Mutating a nanobody against a DUF2288 domain-containing protein

The target is a DUF2288 domain-containing protein from Pseudomonadota.

Target sequence: MSSGLNNTEDKKSEVSHHKLNLETSKTPWRELLPFFAKGTVIYVSSNLDLIDVAHQLSIDNEEKIKEWMKKKYVEKVSDELAKAWHKNNMIVWAVVIKPWILVQPTNNRP

Starting nanobody, numbered sequentially along the chain: QVQLQESGGGLVQAGGSLRLSCAASGNISGLDFMGWYRQAPGKEREFVAAIDDDGYAFYADSVKGRFTISRDNAKNTVYLQMNSLKPEDTAVYYCASGGLDYWGQGTQVTVSS

The predicted pose of the binder on its target:
Amino acid sequence: MSSGLNNTEDKKSEVSHHKLNLETSKTPWRELLPFFAKGTVIYVSSNLDLIDVAHQLSIDNEEKIKEWMKKKYVEKVSDELAKAWHKNNMIVWAVVIKPWILVQPTNNRP
Amino acid sequence: QVQLQESGGGLVQAGGSLRLSCAASGNISGLDFMGWYRQAPGKEREFVAAIDDDGYAFYADSVKGRFTISRDNAKNTVYLQMNSLKPEDTAVYYCASGGLDYWGQGTQVTVSS
Repeated sequence: MSSGLNNTEDKKSEVSHHKLNLETSKTPWRELLPFFAKGTVIYVSSNLDLIDVAHQLSIDNEEKIKEWMKKKYVEKVSDELAKAWHKNNMIVWAVVIKPWILVQPTNNRP
Repeated sequence: QVQLQESGGGLVQAGGSLRLSCAASGNISGLDFMGWYRQAPGKEREFVAAIDDDGYAFYADSVKGRFTISRDNAKNTVYLQMNSLKPEDTAVYYCASGGLDYWGQGTQVTVSS
């Protein structure tokens, strides 16, 4: 009678992943500029699944996050990219993992 | 490699005005955003205002309508016009740029009641 307990970690992971997917939104980049100015907006390369990155950050998987940062797949949004996104009125996928906001480019073009 | 130098701080009565300047020098290519931050004693540093090299400015809610940021690209200088100052604006004001990699030494603004 312990099968439910054996699946608790898997269910938490699935619910957390599902919750993150529901909390991900298309957001105009210009609305995020004050957060970018605080240094709390994190770029996620299109090579990665934004929800997977958000999940690993939420569980503090430091090793995985460091790996992605070394490859430049996860990094603070640069001034150059922020300006380009601002000028093009970009809409980004955004998910909040306090204090961070993770963003990923969309295929939407102004 | 980038040096930021603030000036213009001082003591002012509530309701008064001050204008801060931040001059950038050194390897300043790629400084697309410059901004002002402040830190009051015992508090965390907070964002005040920022401006890009095309003149697009944005502000913290606490200063909207009272502070104006502007930029002179020919001088690589950013200004913060602070009007209607309140004692709550008392802080050391810092200029920052380059993804927050470069910071000035700060200039004290003290607003007396």

The structures here are computed rather than measured, as is every verdict on whether a mutation strengthens, weakens or maintains binding.

1. What does Met34→Val do in the binder's CDR1, where methionine has no consistent contact with the target? It is predicted to impair binding greatly, and the starting design remains the baseline. The variant cannot be placed reliably on the target. Contacts do not explain this, though methionine may support the loop from within the fold.

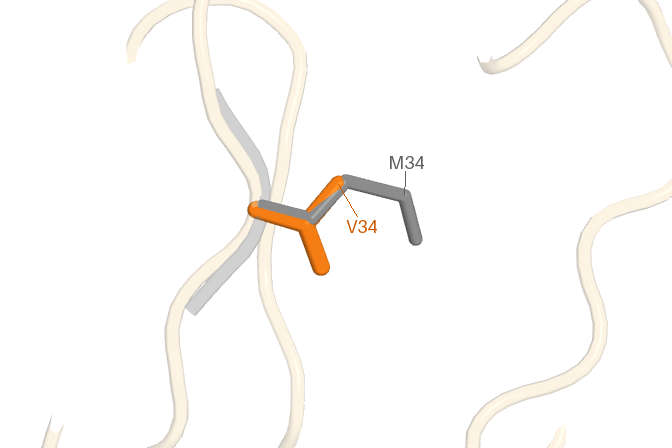
Met34→Val overlaid on the earlier design's pose, with the old side chain gray and the new one orange; target residues, blue in other close-ups, are too distant to appear. Only one of the repeated predictions is pictured each time, with dashes for its possible hydrogen bonds; only those that persist from model to model count as bonds in the text.

2. How does Asp52→Leu fare in CDR2, where aspartate only grazes the target's His86? The mutation is predicted to improve binding and joins the baseline. Leucine rests against His86, while the binder's Asp54 trades a salt bridge with target Lys87 for a hydrogen bond to His86. A nonpolar side chain of this shape probably covers the histidine ring better than a short carboxylate.

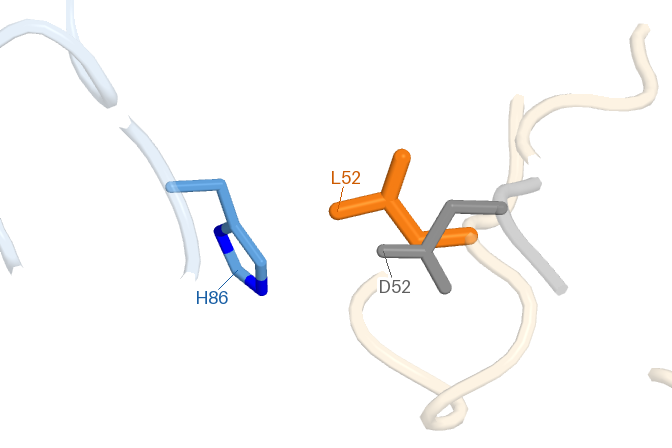
Asp52→Leu beside the target's His86.

3. What follows from Tyr56→Thr, which replaces a CDR2 ring lying against the target's Arg30, Leu33 and His86? This variant is predicted to impair binding severely, so tyrosine stays. Threonine reaches only His86. The binder's Phe33 and Phe58 also lose contacts, although its Gly99 backbone gains a hydrogen bond to target Lys76. Threonine seems too small to span the patch.

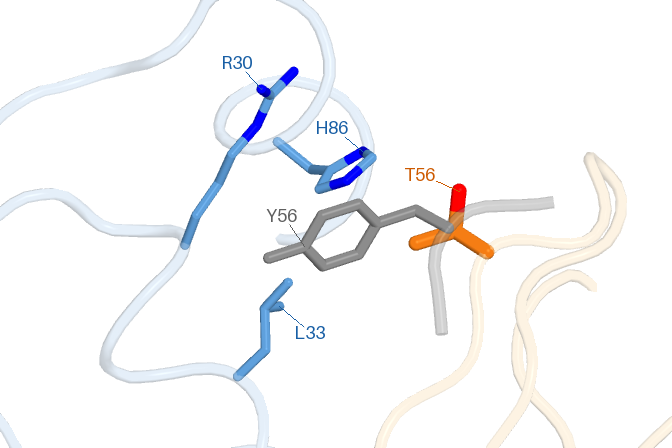
Tyr56→Thr with target residues Arg30, Leu33 and His86.

4. How does the more hydrophobic Tyr56→Ile suit that same target patch of Arg30, Leu33 and His86? It too is predicted to impair binding greatly and is dropped. No dependable bound arrangement emerges, so there are no new contacts to interpret. Hydrophobicity alone apparently cannot replace the reach and flat face of tyrosine.

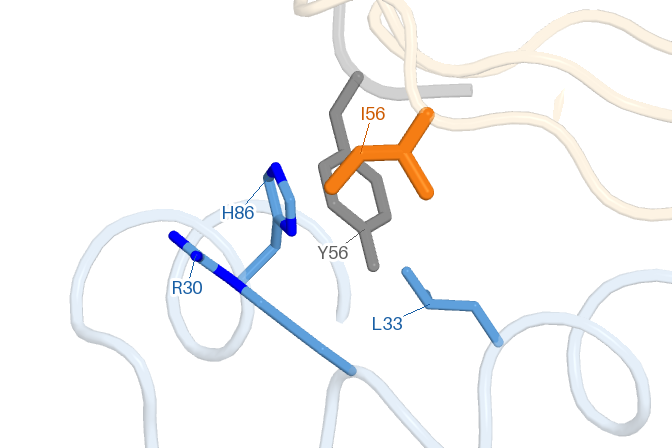
Tyr56→Ile near the target's Arg30, Leu33 and His86.

5. What happens with Tyr56→Pro, which puts a small, rigid ring in place of the aromatic one touching target Arg30, Leu33 and His86? Binding is predicted to be badly impaired, and the baseline stands. Where this variant would sit is uncertain. Besides being short, proline lacks a backbone NH and restricts the chain, which may distort CDR2.

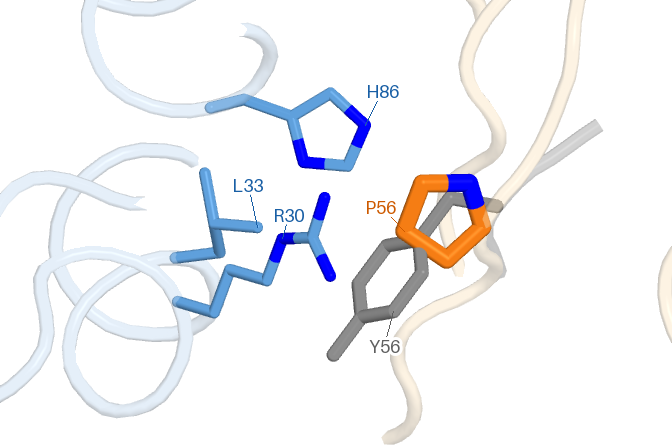
Tyr56→Pro overlaid on the earlier design's pose, with target residues Arg30, Leu33 and His86.

6. What about Tyr56→Ser, which keeps a hydroxyl but removes the ring that meets the target's Arg30, Leu33 and His86? Serine is predicted to impair binding sharply and is not kept. It makes no lasting contact, and the nanobody shifts: its Phe33 moves from target Asp79 and Ala82 to Leu33 and Ala37, and its Phe58 leaves Ala37. Together, these substitutions suggest that the large ring anchors CDR2 across the target's helices.

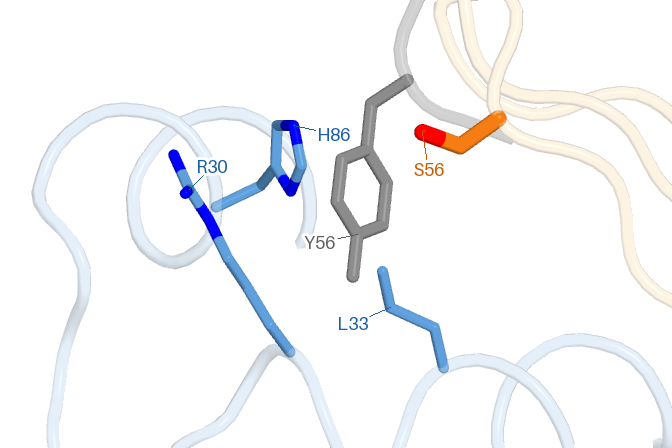
Tyr56→Ser with Arg30, Leu33 and His86 of the target.

7. What is the effect of Gly99→Asp in CDR3, where the glycine backbone hydrogen-bonds to the target's Asp79? It is predicted to impair binding, so the baseline is unchanged. The new aspartate keeps that bond, adds one to the backbone of Asp79 and presses against that residue. It also brings two negative charges together, and their repulsion probably outweighs the added contact.

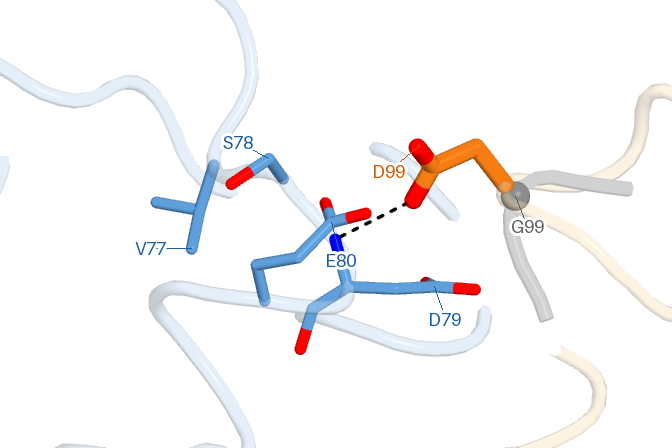
Gly99→Asp alongside target residues Val77, Ser78, Asp79 and Glu80.

8. What do Asp32→Tyr and Gly99→Gln do together, when CDR1's Asp32 touches and forms a salt bridge with target Lys83, and Gly99 has its backbone bond to target Asp79? The pair is predicted to improve binding, and both are carried forward. Tyr32 spreads across the target's Phe36, Asp79, Ala82 and Lys83. Gln99 lies against Phe36 and Asp79, hydrogen-bonding to Asp79 and the backbone of target Val77. The binder's Phe33 exchanges Asp79 and Ala82 for target Ala37, and its Leu100 meets target Lys38. Broad aromatic packing and a neutral partner for Asp79 could each help, but this variant cannot separate them.

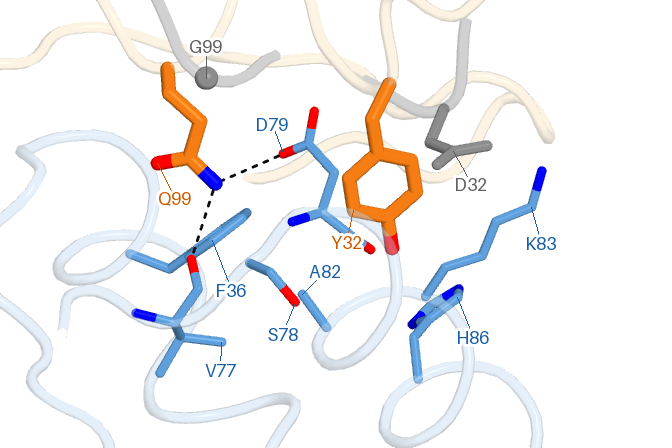
Asp32→Tyr and Gly99→Gln among target residues including Phe36, Val77, Asp79, Ala82 and Lys83.

9. How does the design respond to Phe33→Val, which shrinks a CDR1 side chain touching the target's Phe36 and Ala37? Valine is predicted to improve binding, and this variant becomes the baseline. Both contacts survive, and binder Gln99 now reaches target Gly39. In the framework, Tyr37 gives up its hydrogen bond and packing with Ala37 to lean on target Lys38, while Phe47 leaves target Pro34. With Tyr32 next door, a smaller residue may let the surfaces settle together more comfortably.

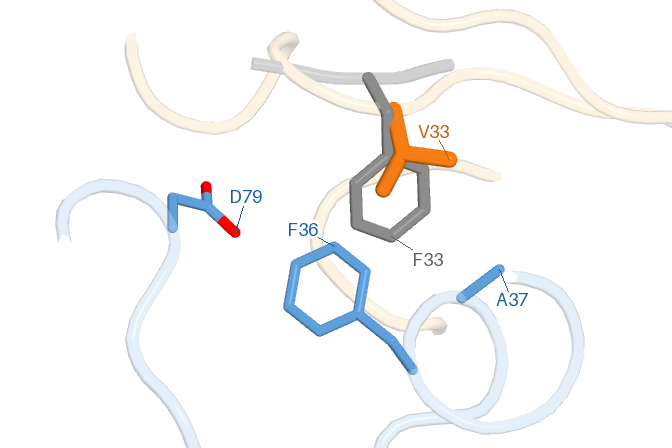
Phe33→Val with the target's Phe36, Ala37 and Asp79.

10. What comes of Phe58→Asn in CDR2, where the ring covers target Leu33, Pro34 and Ala37? Binding is predicted to stay about the same, and the baseline keeps phenylalanine. Asparagine still touches Leu33 and Pro34 but not Ala37. New contacts from the binder's Phe47 to Pro34 and its Ala50 to Leu33 may make up the difference.

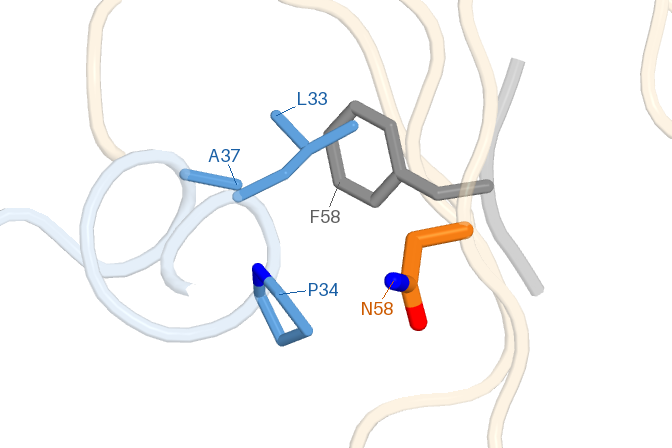
Phe58→Asn next to target residues Leu33, Pro34 and Ala37.

11. What if Tyr32→Arg puts a positive charge where the ring meets the target's Phe36, Asp79, Ala82 and Lys83? This is predicted to impair binding greatly, and tyrosine is retained. Arginine touches Asp79 and forms a salt bridge with target Glu80, but loses the other packing and sits near the positive Lys83. The salt bridge probably cannot repay the lost packing and the repulsion.

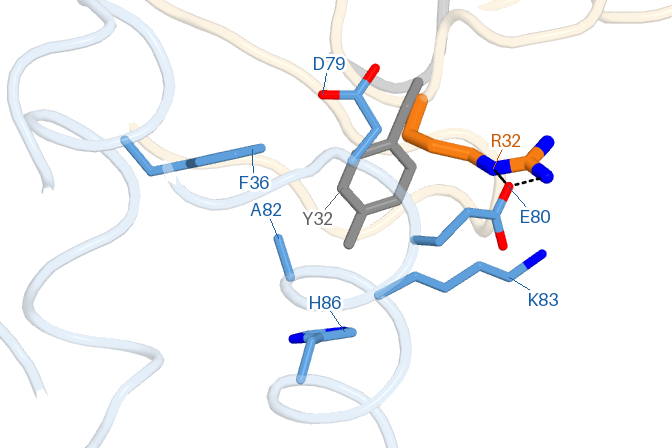
Tyr32→Arg amid target residues including Phe36, Asp79, Glu80, Ala82 and Lys83.

12. How does Asp53→Phe turn out, given that this CDR2 aspartate forms a salt bridge with the target's Lys83? The mutation is predicted to impair binding and is set aside. Phenylalanine finds no stable partner on the target, so the design appears to surrender a useful charge pair for nothing in return.

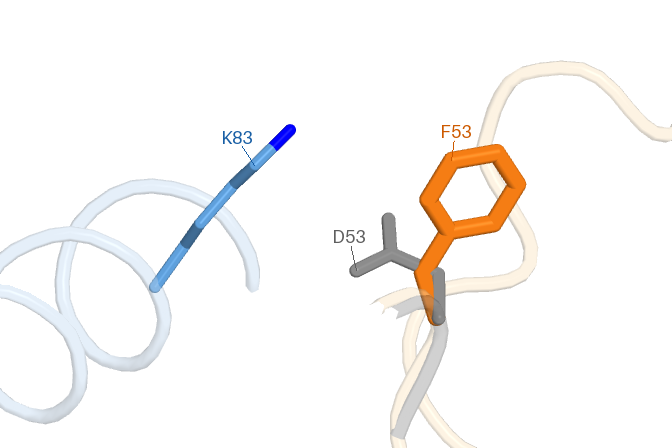
Asp53→Phe and the target's Lys83.

13. What does Asp101→Gly change in CDR3, where aspartate just brushes the target's Lys76? Glycine is predicted to impair binding, so aspartate stays. Position 101 now has no persistent contact, and the interface rearranges. The binder's Tyr37 and Gln99 gain hydrogen bonds to the target backbone, and its Phe47 regains target Pro34. However, its Leu52 parts from target Leu33, Asp54 from His86 and Gln99 from Gly39. The cause may be indirect, with a more flexible CDR3 altering how the nanobody sits.

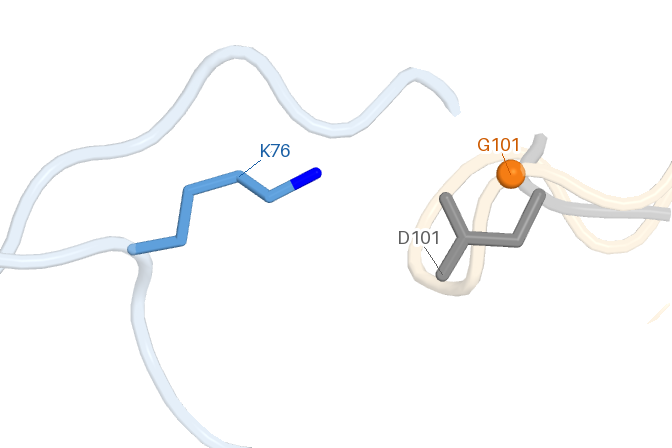
Asp101→Gly near target residue Lys76.

14. What results from Leu52→Ile, a swap between isomers at a position that by now touches the target's Leu33 and His86? It is predicted to impair binding severely, and leucine remains. Isoleucine keeps His86 but loses Leu33. Branching closer to the backbone may stop it from bridging the two, although that loss only partly explains so large an effect.

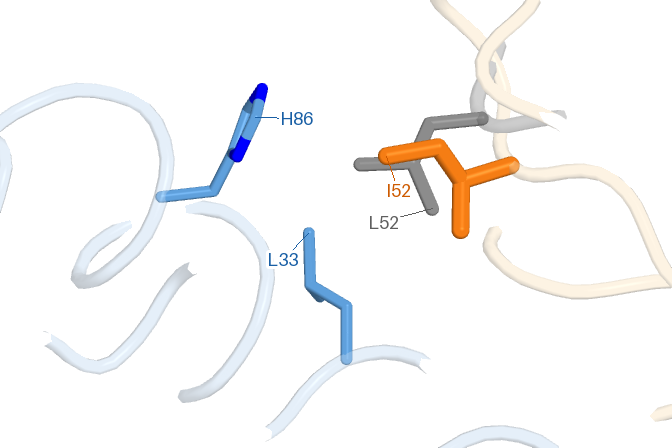
Leu52→Ile with the target's Leu33 and His86.

15. What happens when Tyr32→Asp restores the starting residue, replacing the ring against target Phe36, Asp79, Ala82 and Lys83? The reversal is predicted to impair binding greatly and is not adopted. Aspartate loses that packing and lies near the negative Asp79 without recovering its salt bridge to Lys83. The binder's Val33 and Leu52 lose target Ala37 and Leu33, respectively, though its Phe47 regains Pro34. This variant isolates Tyr32 as important in the current baseline, probably because it covers the patch without adding charge.

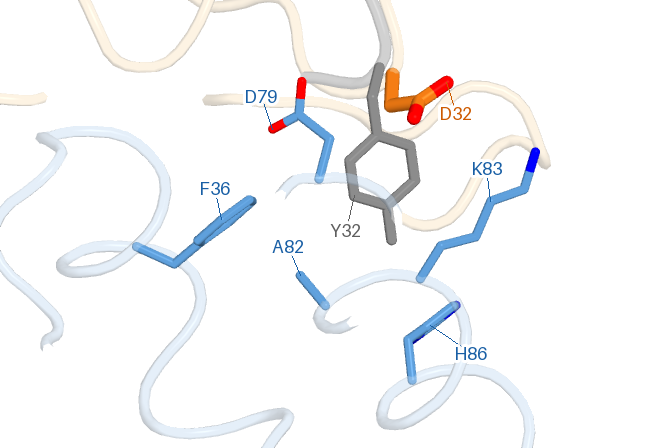
Tyr32→Asp with target residues Phe36, Asp79, Ala82, Lys83 and His86.

16. How does Gln99→Thr fare, where glutamine touches the target's Phe36, Gly39 and Lys76 and hydrogen-bonds to Asp79 and the Val77 backbone? Binding is predicted to be heavily impaired, so glutamine stays. Threonine merely skims Asp79. The binder's Tyr37 and Phe47 rearrange around target Ala37 and Lys38, while its Val33 loses Ala37 and its Leu52 loses Leu33. Threonine is likely too short to reach glutamine's hydrogen-bond partners.

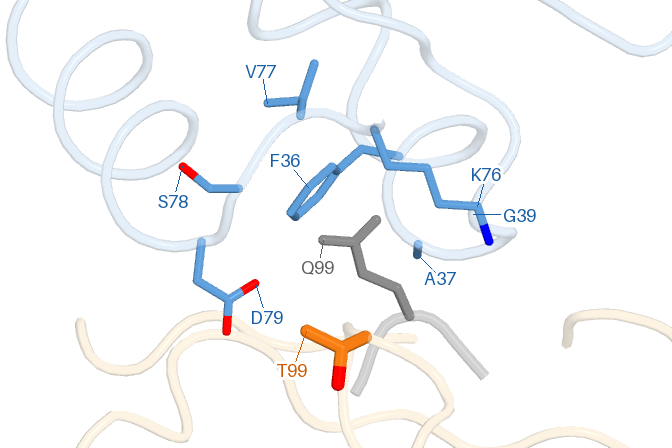
Gln99→Thr among target residues including Phe36, Gly39, Lys76, Val77 and Asp79.

The best design overall carries Asp32→Tyr, Phe33→Val, Asp52→Leu and Gly99→Gln. Together they are predicted to improve binding greatly over the start, and the interface is modelled with confidence.

Final sequence: QVQLQESGGGLVQAGGSLRLSCAASGNISGLYVMGWYRQAPGKEREFVAAILDDGYAFYADSVKGRFTISRDNAKNTVYLQMNSLKPEDTAVYYCASGQLDYWGQGTQVTVSS

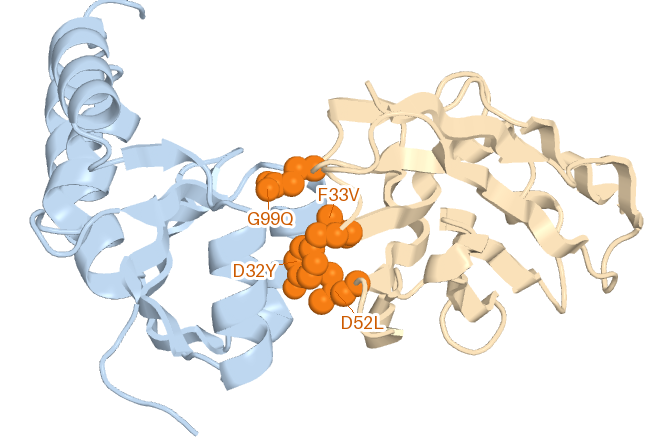
The whole final complex, with the target pale blue, the binder pale orange and the side chains that differ from the start as orange spheres.

What does this target want from a binder? The predictions favor uncharged, well-fitted side chains over its helices. The binder's Tyr32 covers target Phe36, Asp79, Ala82 and Lys83, and its Tyr56 spans Arg30, Leu33 and His86. Both positions appear to need a large ring, although no other aromatic residue is tested there. Leucine at binder position 52 bridges target Leu33 and His86, and a compact valine at 33 is preferred to phenylalanine against Phe36 and Ala37. Binder position 58 is more forgiving, accepting phenylalanine or asparagine.

For polar contacts, the predictions favor a long, neutral glutamine at binder position 99, bonding to target Asp79 and the Val77 backbone, and an aspartate at 53 paired with target Lys83. The binder's Asp54 adds a hydrogen bond to His86, and its Tyr37 and Leu100 rest on target Lys38, though none of these three is tested by mutation.

The predictions argue against placing a negative charge beside the target's Asp79 or a positive one beside its Lys83. They also disfavor smaller replacements for the binder's Tyr56 or Gln99, isoleucine at 52, and the assumption that residues with little target contact, such as its Met34 and Asp101, are free to change.